# Design review: a nanobody against the helical face of a GreA/GreB N-terminal domain protein

The nanobody covers a helical surface on a transcription elongation factor GreA/GreB N-terminal domain-containing protein from the Patescibacteria group. Two stretches of the target chain form this surface, mixing aliphatic and aromatic side chains with charged and polar ones.

Target sequence: MENEKLKNLEKELDLYRKKLTQMQKDWSASRGGSRYGDEYLEMQIKVYQDMIISVKKEIFELRRKK

Starting nanobody: EVQLVESGGGLVQPGGSLRLSCAASGFTISDNFMSWVRQAPGKGLEWIGRIADDGYTLYNPSLESLVTISRDNSKNTLYLQMNSLRAEDTATYYCARLFDGSGDGSGNSAGLVWGQGTTVTVSS

A model of the two together, with the target as the first chain:
């Protein structure tokens, strides 16, 4: 049961990292593009960074308790 | 049409509690990862937490003891319970669906859906 929780969190982290990497690439490529789209993307990047920190912390805590 | 509408904000005294609501339409919240985020005046966004499609909650560590995310699937509504509120919790609070696959093509925004926000002011 704990292995499944850990595996699910690791999948979630990987997904967030892939999304963040893609958003950062799109942000760099769209520099000077749509102003509305740029603001929206910047907001998402910040939020994904926060989510990654939290998921990493939870994974770390679960592994330490083993 | 996909829509998120937040409500329940207002003026509250320090130390008080408040529950925010987010009514969703156009999609089923229990099939999605749903998040709360906030933005204090003049500041950037802060992610509060998310509830996964299976109901597992995860919170920003700095807020974990102060907040609880829940949902009522029969009403397709997401909730944020906040306790022991302080002046620094003054912000506009948004519910969001932050992940649903590929973006829309104008910037790979990942199909983010936000509500209009509800404002919470914590002041004596």
């Amino acid at each position: 049961m704990e292995n499944e929780k850990l595996k699910n969190l690791e999948k979630e982290l990987d997904l967030y990292r892939k999304k963040l990497t893609q958003m950062q690439k799109d942000w760099s490529a769209s520099r000077g593009g749509s102003r509305y789209g740029d603001e929206y993307l910047e907001m998402q990047i910040k939020v994904y960074q926060d989510m990654i920190i939290s998921v990493k912390k939870e994974i770390f805590e679960l592994r330490r308790k083993k | 049409e996909v829509q998120l509408v937040e409500s329940g904000g207002g003026l509250v005294q320090p130390g008080g509690s408040l529950r925010l609501s987010c009514a969703a339409s156009g999609f089923t919240i229990s099939d999605n990862f749903m998040s709360w985020v906030r933005q204090a005046p003049g500041k950037g966004l802060e992610w509060i937490g998310r509830i996964a499609d299976d109901g597992y909650t995860l919170y920003n560590p700095s807020l974990e003891s102060l907040v609880t995310i829940s949902r009522d699937n029969s009403k397709n509504t997401l909730y944020l319970q906040m306790n022991s509120l302080r002046a620094e919790d003054t912000a506009t609070y948004y519910c969001a669906r932050l992940f649903d696959g590929s973006g829309d093509g104008s910037g790979n925004s990942a199909g983010l859906v936000w509500g209009q926000g509800t404002t919470v002011t914590v002041s004596s």

Numbering runs sequentially along each chain and follows no antibody scheme. The first target stretch extends from K5 to D26 and the second from Y40 to L62. At the start, the binder's framework residues V37, L45, W47 and W114 lie along the second, over target Y40, M43, V47, D50, M51 and S54. CDR1 meets the first stretch, while CDR2 and CDR3 reach both.

All structures and binding effects described here are computed predictions, and none is an experimental measurement. Each trial mutates the best design so far, called the incumbent, and is compared with it.

## The glycine-rich part of CDR3

Trial 1 makes G101A in CDR3, and predicted binding is essentially unchanged. Neither glycine nor alanine holds a steady contact with the target, so the added methyl group apparently has nothing to rest against. Binder F99 loses its contact with target K19 at no evident cost. The starting design remains the incumbent.

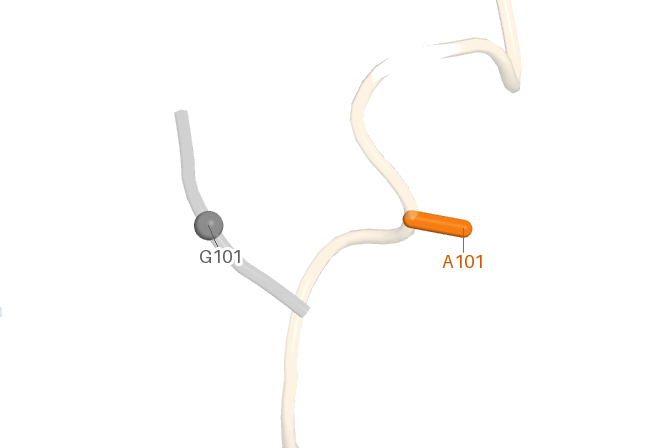
G101A, with the old binder laid onto the new pose, the old side chain in gray and the new in orange; target residues are blue in close-ups, but none is near enough to draw here. In every panel, a dashed line is a polar contact in that particular model; a bond that most other predictions lack is treated as absent in the text.

Trial 2 combines S102G and S109G, which together are expected neither to help nor to hurt. Both CDR3 positions lack a lasting contact before and after, so removing the two serine side chains seems to take nothing from the interface. Neither mutation is kept.

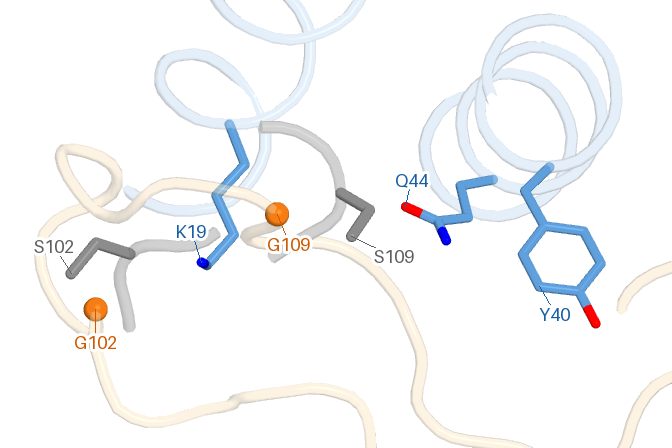
S109G and S102G, with target K19, Y40 and Q44.

## CDR2 and the far end of CDR3

Trial 3 pairs R50K in CDR2 with N108D in CDR3 and is predicted to impair binding. In the incumbent, binder R50 forms a salt bridge with target E12, while N108 has no steady partner. The variant cannot be placed on the target with confidence, so its contacts are unknown. Lysine keeps the positive charge but lacks arginine's reach and its flat array of hydrogen-bond donors. That may matter, although the new negative charge at 108 could also contribute. Both mutations are dropped.

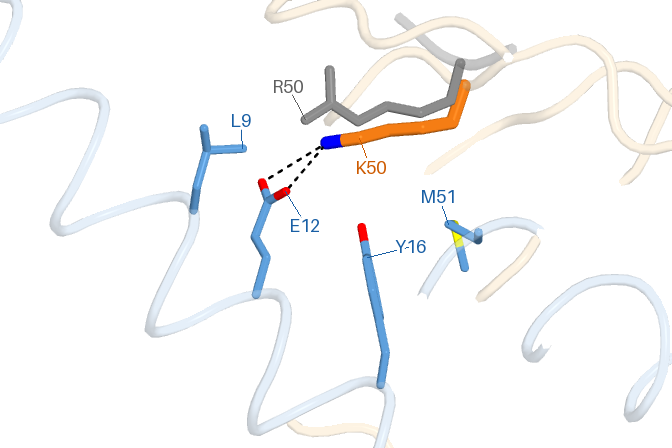
R50K, with target L9, E12, Y16 and M51.

In trial 4, Y59F in CDR2 and S109Y in CDR3 are together predicted to improve binding. Where serine made no lasting contact, binder Y109 lies against target M23, D26 and L41 and hydrogen-bonds to D26. Tyrosine suits such a mixed patch, offering a ring to the nonpolar side chains and a hydroxyl to the carboxylate. Position 59 goes from grazing target S54 to making a backbone hydrogen bond with it. This trial cannot divide the credit, and both mutations enter the new incumbent.

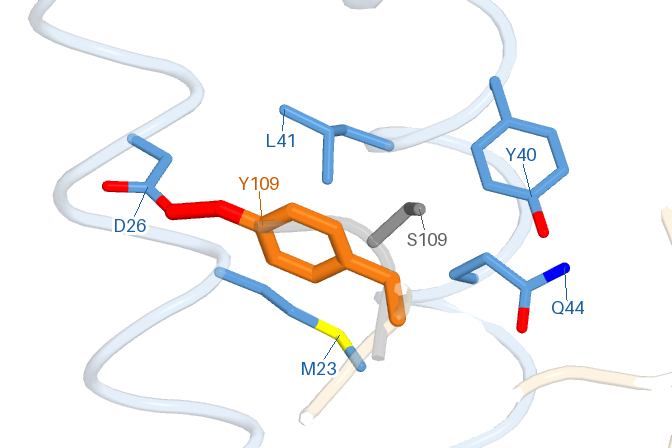
S109Y, with target M23, D26, Y40, L41 and Q44.

Trial 5 makes L112W near the end of CDR3, a mutation that is expected to help. Leucine already rests on target Y40 and Q44, and tryptophan keeps both while extending to V47. The broad indole probably covers more of this helix, beside the patch that the binder's framework occupies. W112 is carried forward.

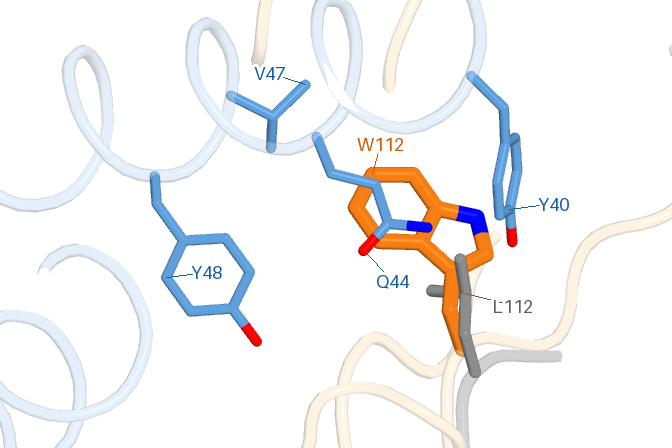
L112W, with target Y40, Q44, V47 and Y48.

## CDR1 and CDR2 at the target's glutamates

Trial 6, R50N, is predicted to impair binding severely. The incumbent's salt bridge to target E12 is no longer possible, and no reliable binding arrangement emerges for the variant. Asparagine is short and neutral, so it presumably cannot stand in for a long cation beside a glutamate. Because this mutation comes alone, the loss belongs to position 50. The incumbent stands.

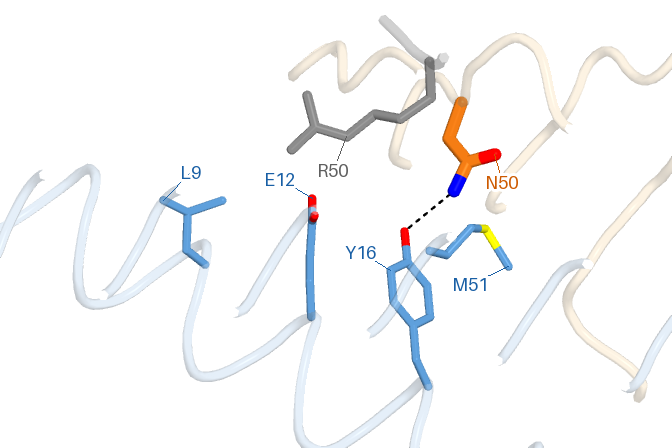
R50N, with target L9, E12, Y16 and M51.

Trial 7 combines F33N in CDR1 with R50Q, and the pair is expected to hurt badly. In the incumbent, binder F33 and R50 both engage target E12, one by packing and the other by charge. The variant sits differently on the target, with Q50 hydrogen-bonded to target Q24 and N33 just brushing target Q49. Losing both partners of E12 may release the original arrangement, and the new contacts evidently do not compensate. Neither mutation is kept.

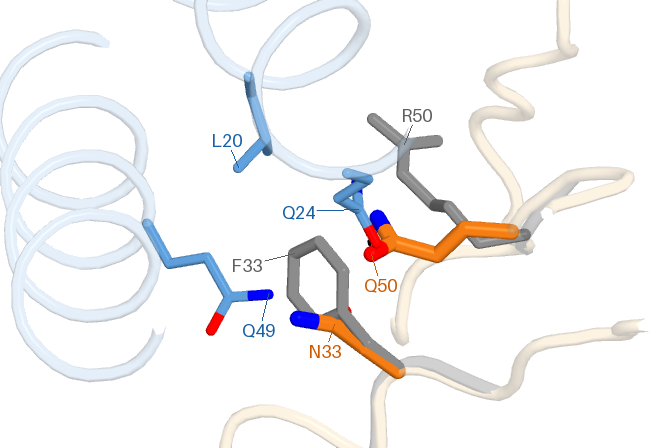
R50Q and F33N, with the old binder laid onto the new pose and target L20, Q24 and Q49 drawn.

With L58H in CDR2, trial 8 is predicted to impair binding strongly. Histidine retains leucine's packing against target S54, V55 and E58 and adds hydrogen bonds to S54 and E58. Binder W112 also gains a backbone hydrogen bond to target Y40. However, binder Y56 leaves target L9, and backbone hydrogen bonds disappear between binder W47 and target D50 and between binder N108 and target K19. A polar ring may fit this site less well than leucine and pay more to shed its water than its new bonds return. L58 stays.

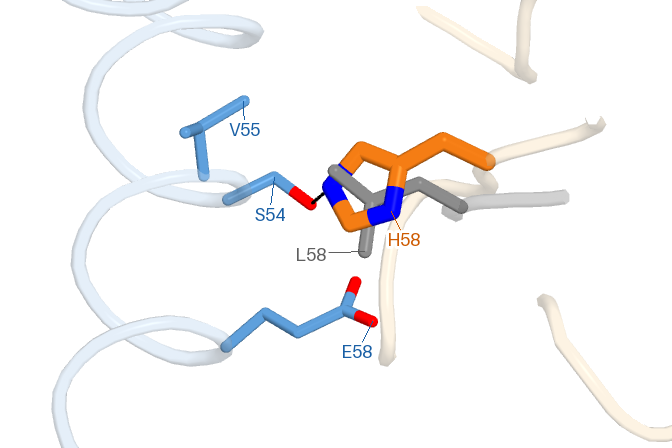
L58H, with target S54, V55 and E58.

Trial 9 joins R50N to F59L and is expected to hurt greatly. The incumbent uses these positions for the salt bridge to target E12 and a backbone hydrogen bond to target S54, but the variant's placement is too uncertain to assign contacts. R50N alone already brings a large predicted loss, so little can be learned about leucine at 59. The pair is set aside.

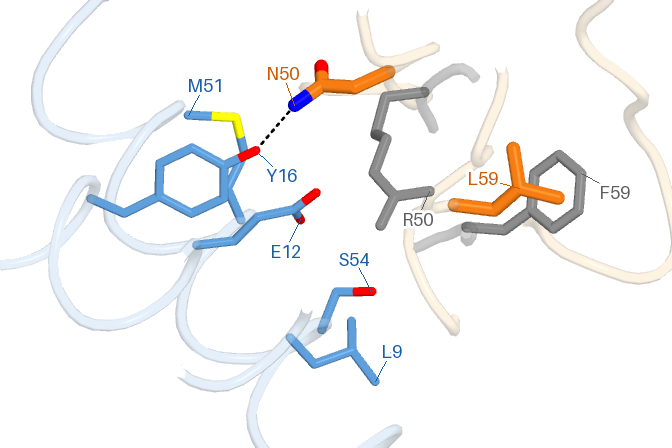
R50N and F59L, with target L9, E12, Y16, M51 and S54.

Trial 10 makes F33R, which is predicted to impair binding. Arginine still lies against target E12 and now forms a salt bridge with it, and binder G107 gains a backbone hydrogen bond to target K19. Elsewhere, binder L45 loses its backbone hydrogen bond to target K46, and W112 comes away from target Y40. A second cation may add little at a glutamate already paired with R50, while unsettling the rest of the fit. The incumbent keeps F33.

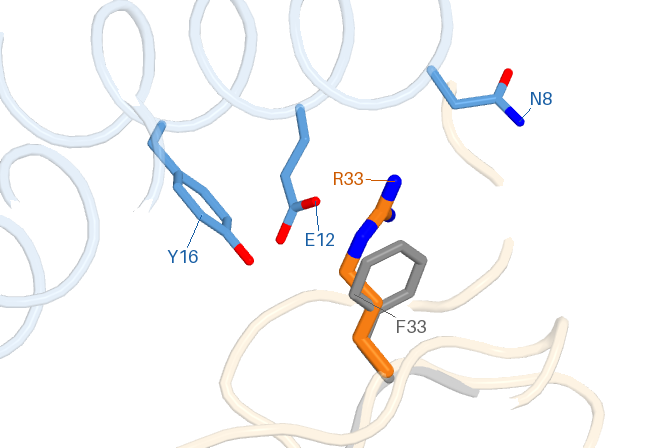
F33R, with target N8, E12 and Y16.

R50V, in trial 11, is expected to hurt severely. Valine has neither the charge nor the length for arginine's salt bridge to target E12, and the variant has no dependable modelled position on the target. A small nonpolar residue thus fares much like the small polar asparagine, which suggests that the missing ion pair is the shared problem. R50 is retained.

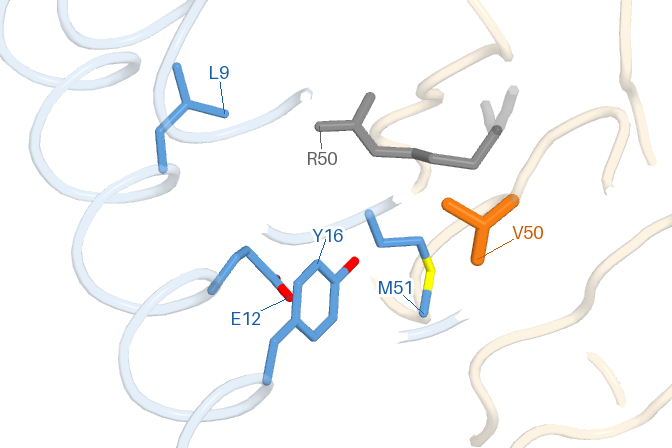
R50V, with target L9, E12, Y16 and M51.

Trial 12 introduces L58F and is predicted to impair binding by a wide margin. Phenylalanine touches the same target residues as leucine, namely S54, V55 and E58, but its neighbours lose ground. Binder Y56 gives up both its packing against target L9 and its hydrogen bond to target E58, and binder F59 loses its backbone hydrogen bond to target S54. Since histidine also fares poorly, the likely issue is shape, with either ring disturbing the seating of CDR2. The incumbent is unchanged.

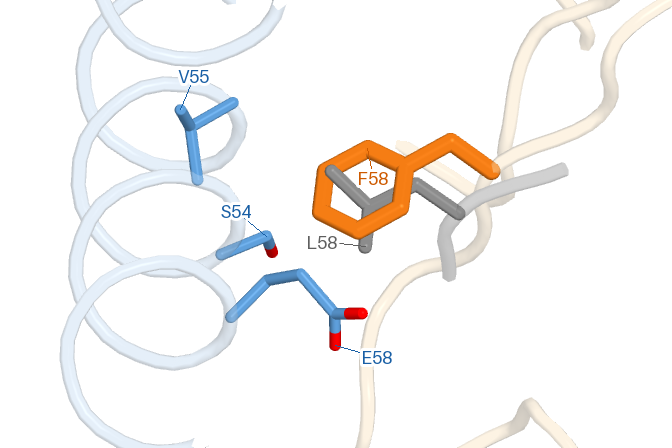
L58F, with target S54, V55 and E58.

## The loops along the first target stretch

Trial 13 places S102H in CDR3, with no appreciable change in predicted binding. Serine has no steady contact, and histidine only skims target L15. Together with the earlier glycine variant, this suggests a tolerant position that contributes little. The mutation is not carried forward.

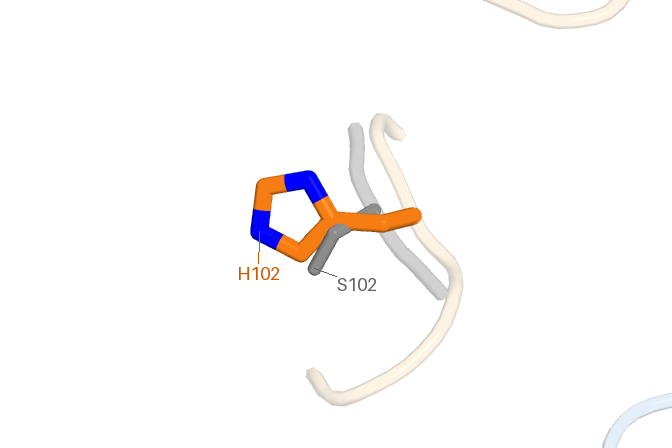
S102H, with no target residue near enough to draw.

Trial 14 combines F99L and Y109S in CDR3 and is expected to hurt. Leucine at 99 keeps target L15 and Y16 but no longer reaches K19. Serine at 109 rests on target Y40, giving up tyrosine's contacts with M23, D26, L41 and Q44 and its hydrogen bond to D26. Binder W112 and W114 gain hydrogen bonds to target Y48 and Y40, respectively. Meanwhile binder V37 leaves target V47, and binder L45 and N108 lose their backbone hydrogen bonds to target K46 and K19. Removing two rings plausibly thins the interface, though their shares cannot be separated. Neither mutation is kept.

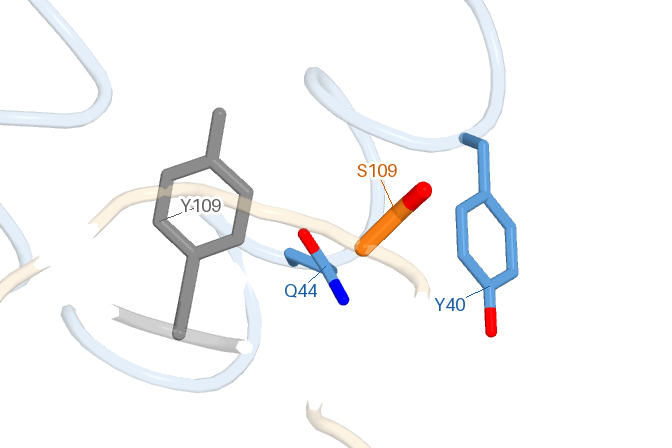
Y109S, with the old binder laid onto the new pose and target Y40 and Q44 drawn.

In trial 15, F33H and F99L are jointly predicted to impair binding. Histidine preserves the packing against target E12, while leucine again holds target L15 and Y16 without K19. Binder Y56 gains packing against target E58, but binder V37, L45 and N108 lose the same contacts as in trial 14. The repeated pattern casts suspicion on F99L, although neither trial isolates it. The incumbent stands.

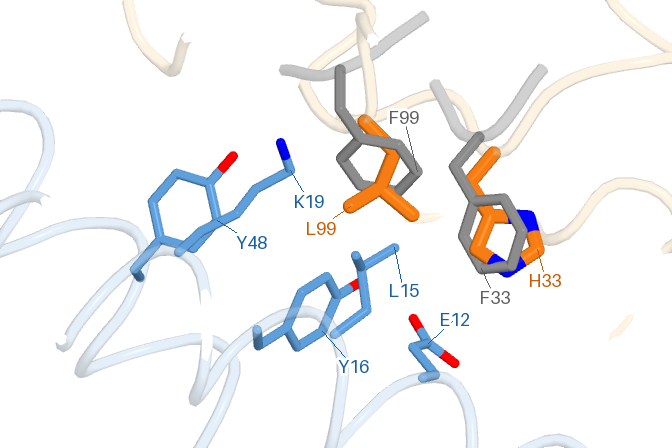
F99L and F33H, with target E12, L15, Y16, K19 and Y48.

Trial 16 pairs R50Y with D104E in CDR3, and the combination is expected to hurt badly. Tyrosine lies against target E12 and hydrogen-bonds to it, replacing the salt bridge with a neutral interaction. Position 104 has no steady contact with either acid. Binder D54 gains a salt bridge to target K5, but L98 loses its backbone hydrogen bond to target Y48 and F99 leaves target L15. Given the single mutations at 50, the missing arginine is the likelier cause. Both mutations are dropped.

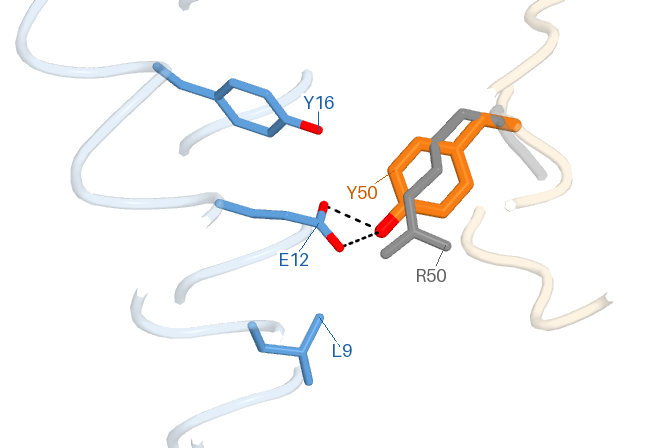
R50Y, with target L9, E12 and Y16.

Trial 17 makes G103N in CDR3 and is predicted to improve binding. Glycine only grazes target L15, whereas asparagine settles against it. No new hydrogen bond to the target appears, so the gain may come from added packing, perhaps helped by a less flexible loop. N103 joins the incumbent.

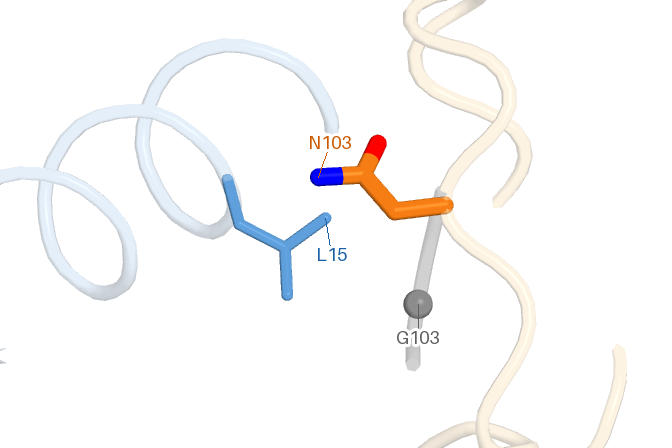
G103N, with target L15.

N108Q and Y109S, combined in trial 18, are expected to hurt. In the incumbent, binder N108 makes a backbone hydrogen bond to target K19, and Y109 spans target K19, Q22, M23, D26 and L41 while hydrogen-bonding to D26. Neither replacement holds a steady contact, and binder W112 also loses target Y40. This part of CDR3 appears to loosen its grip, though either mutation could contribute. Neither is kept.

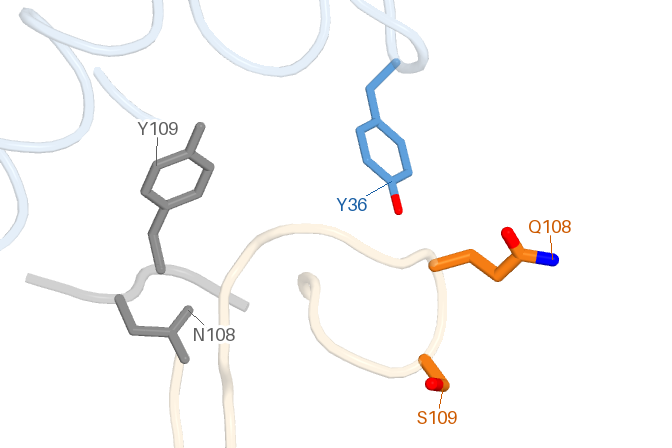
Y109S and N108Q, with the old binder laid onto the new pose and target Y36 drawn.

Trial 19 makes Y109V alone, which is predicted to impair binding. Tyrosine's broad packing and its hydrogen bond to target D26 give way to glancing contacts with target Y40 and Q44. Binder N108 also loses its backbone hydrogen bond to target K19. This isolates a contribution from Y109 and suggests that a short nonpolar side chain cannot replace its reach and hydroxyl. Y109 stays.

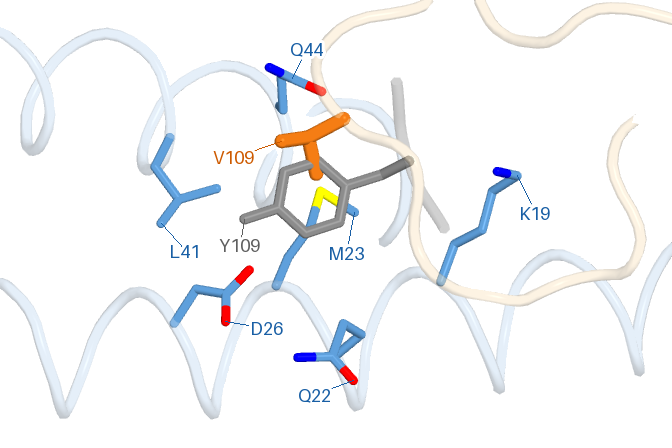
Y109V, with target K19, Q22, M23, D26, L41 and Q44.

## The interface as a whole

The best design of the series is the incumbent from trial 17, carrying Y59F, G103N, S109Y and L112W. It is predicted to bind far better than the starting nanobody, and its interface is modelled with confidence.

Final nanobody: EVQLVESGGGLVQPGGSLRLSCAASGFTISDNFMSWVRQAPGKGLEWIGRIADDGYTLFNPSLESLVTISRDNSKNTLYLQMNSLRAEDTATYYCARLFDGSNDGSGNYAGWVWGQGTTVTVSS

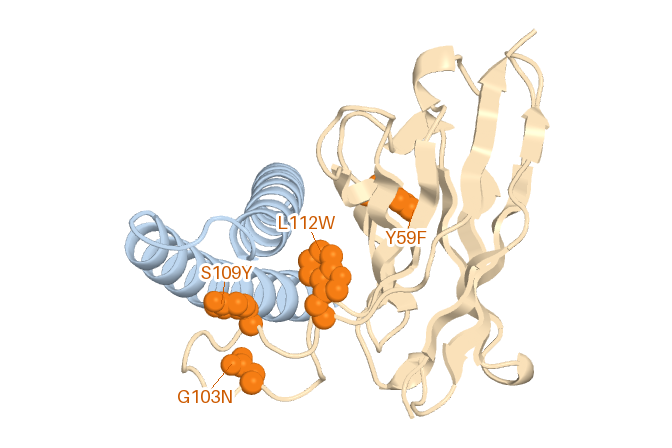
The whole final complex, with the target in pale blue, the binder in pale orange and the side chains that differ from the start as orange spheres.

The predictions favor arginine at binder position 50, paired with target E12, and leucine at 58, against target S54, V55 and E58. Every variant lacking R50 is expected to bind less well, including the one with lysine, and both rings tried at 58 carry a large predicted cost. Phenylalanine is preferred over arginine at 33. It is also the safer choice at 99, against target L15, Y16 and K19, although that evidence comes only from paired mutations.

In CDR3, the predictions favor side chains that reach the helices: tyrosine at 109 for the patch around target M23, D26 and L41, tryptophan at 112 over target Y40, Q44 and V47, and asparagine at 103 against target L15. Positions 101 and 102 appear indifferent to the changes tried. Binder V37, L45 and W47 supply nonpolar cover around target V47 but are untested, and the separate value of F59 is unresolved.

The changes to avoid, on these predictions, are replacing R50, putting a ring at 58, adding a second arginine beside target E12 and shrinking Y109. An extra hydrogen bond or salt bridge is not enough to favor a mutation, especially when established contacts are lost around it.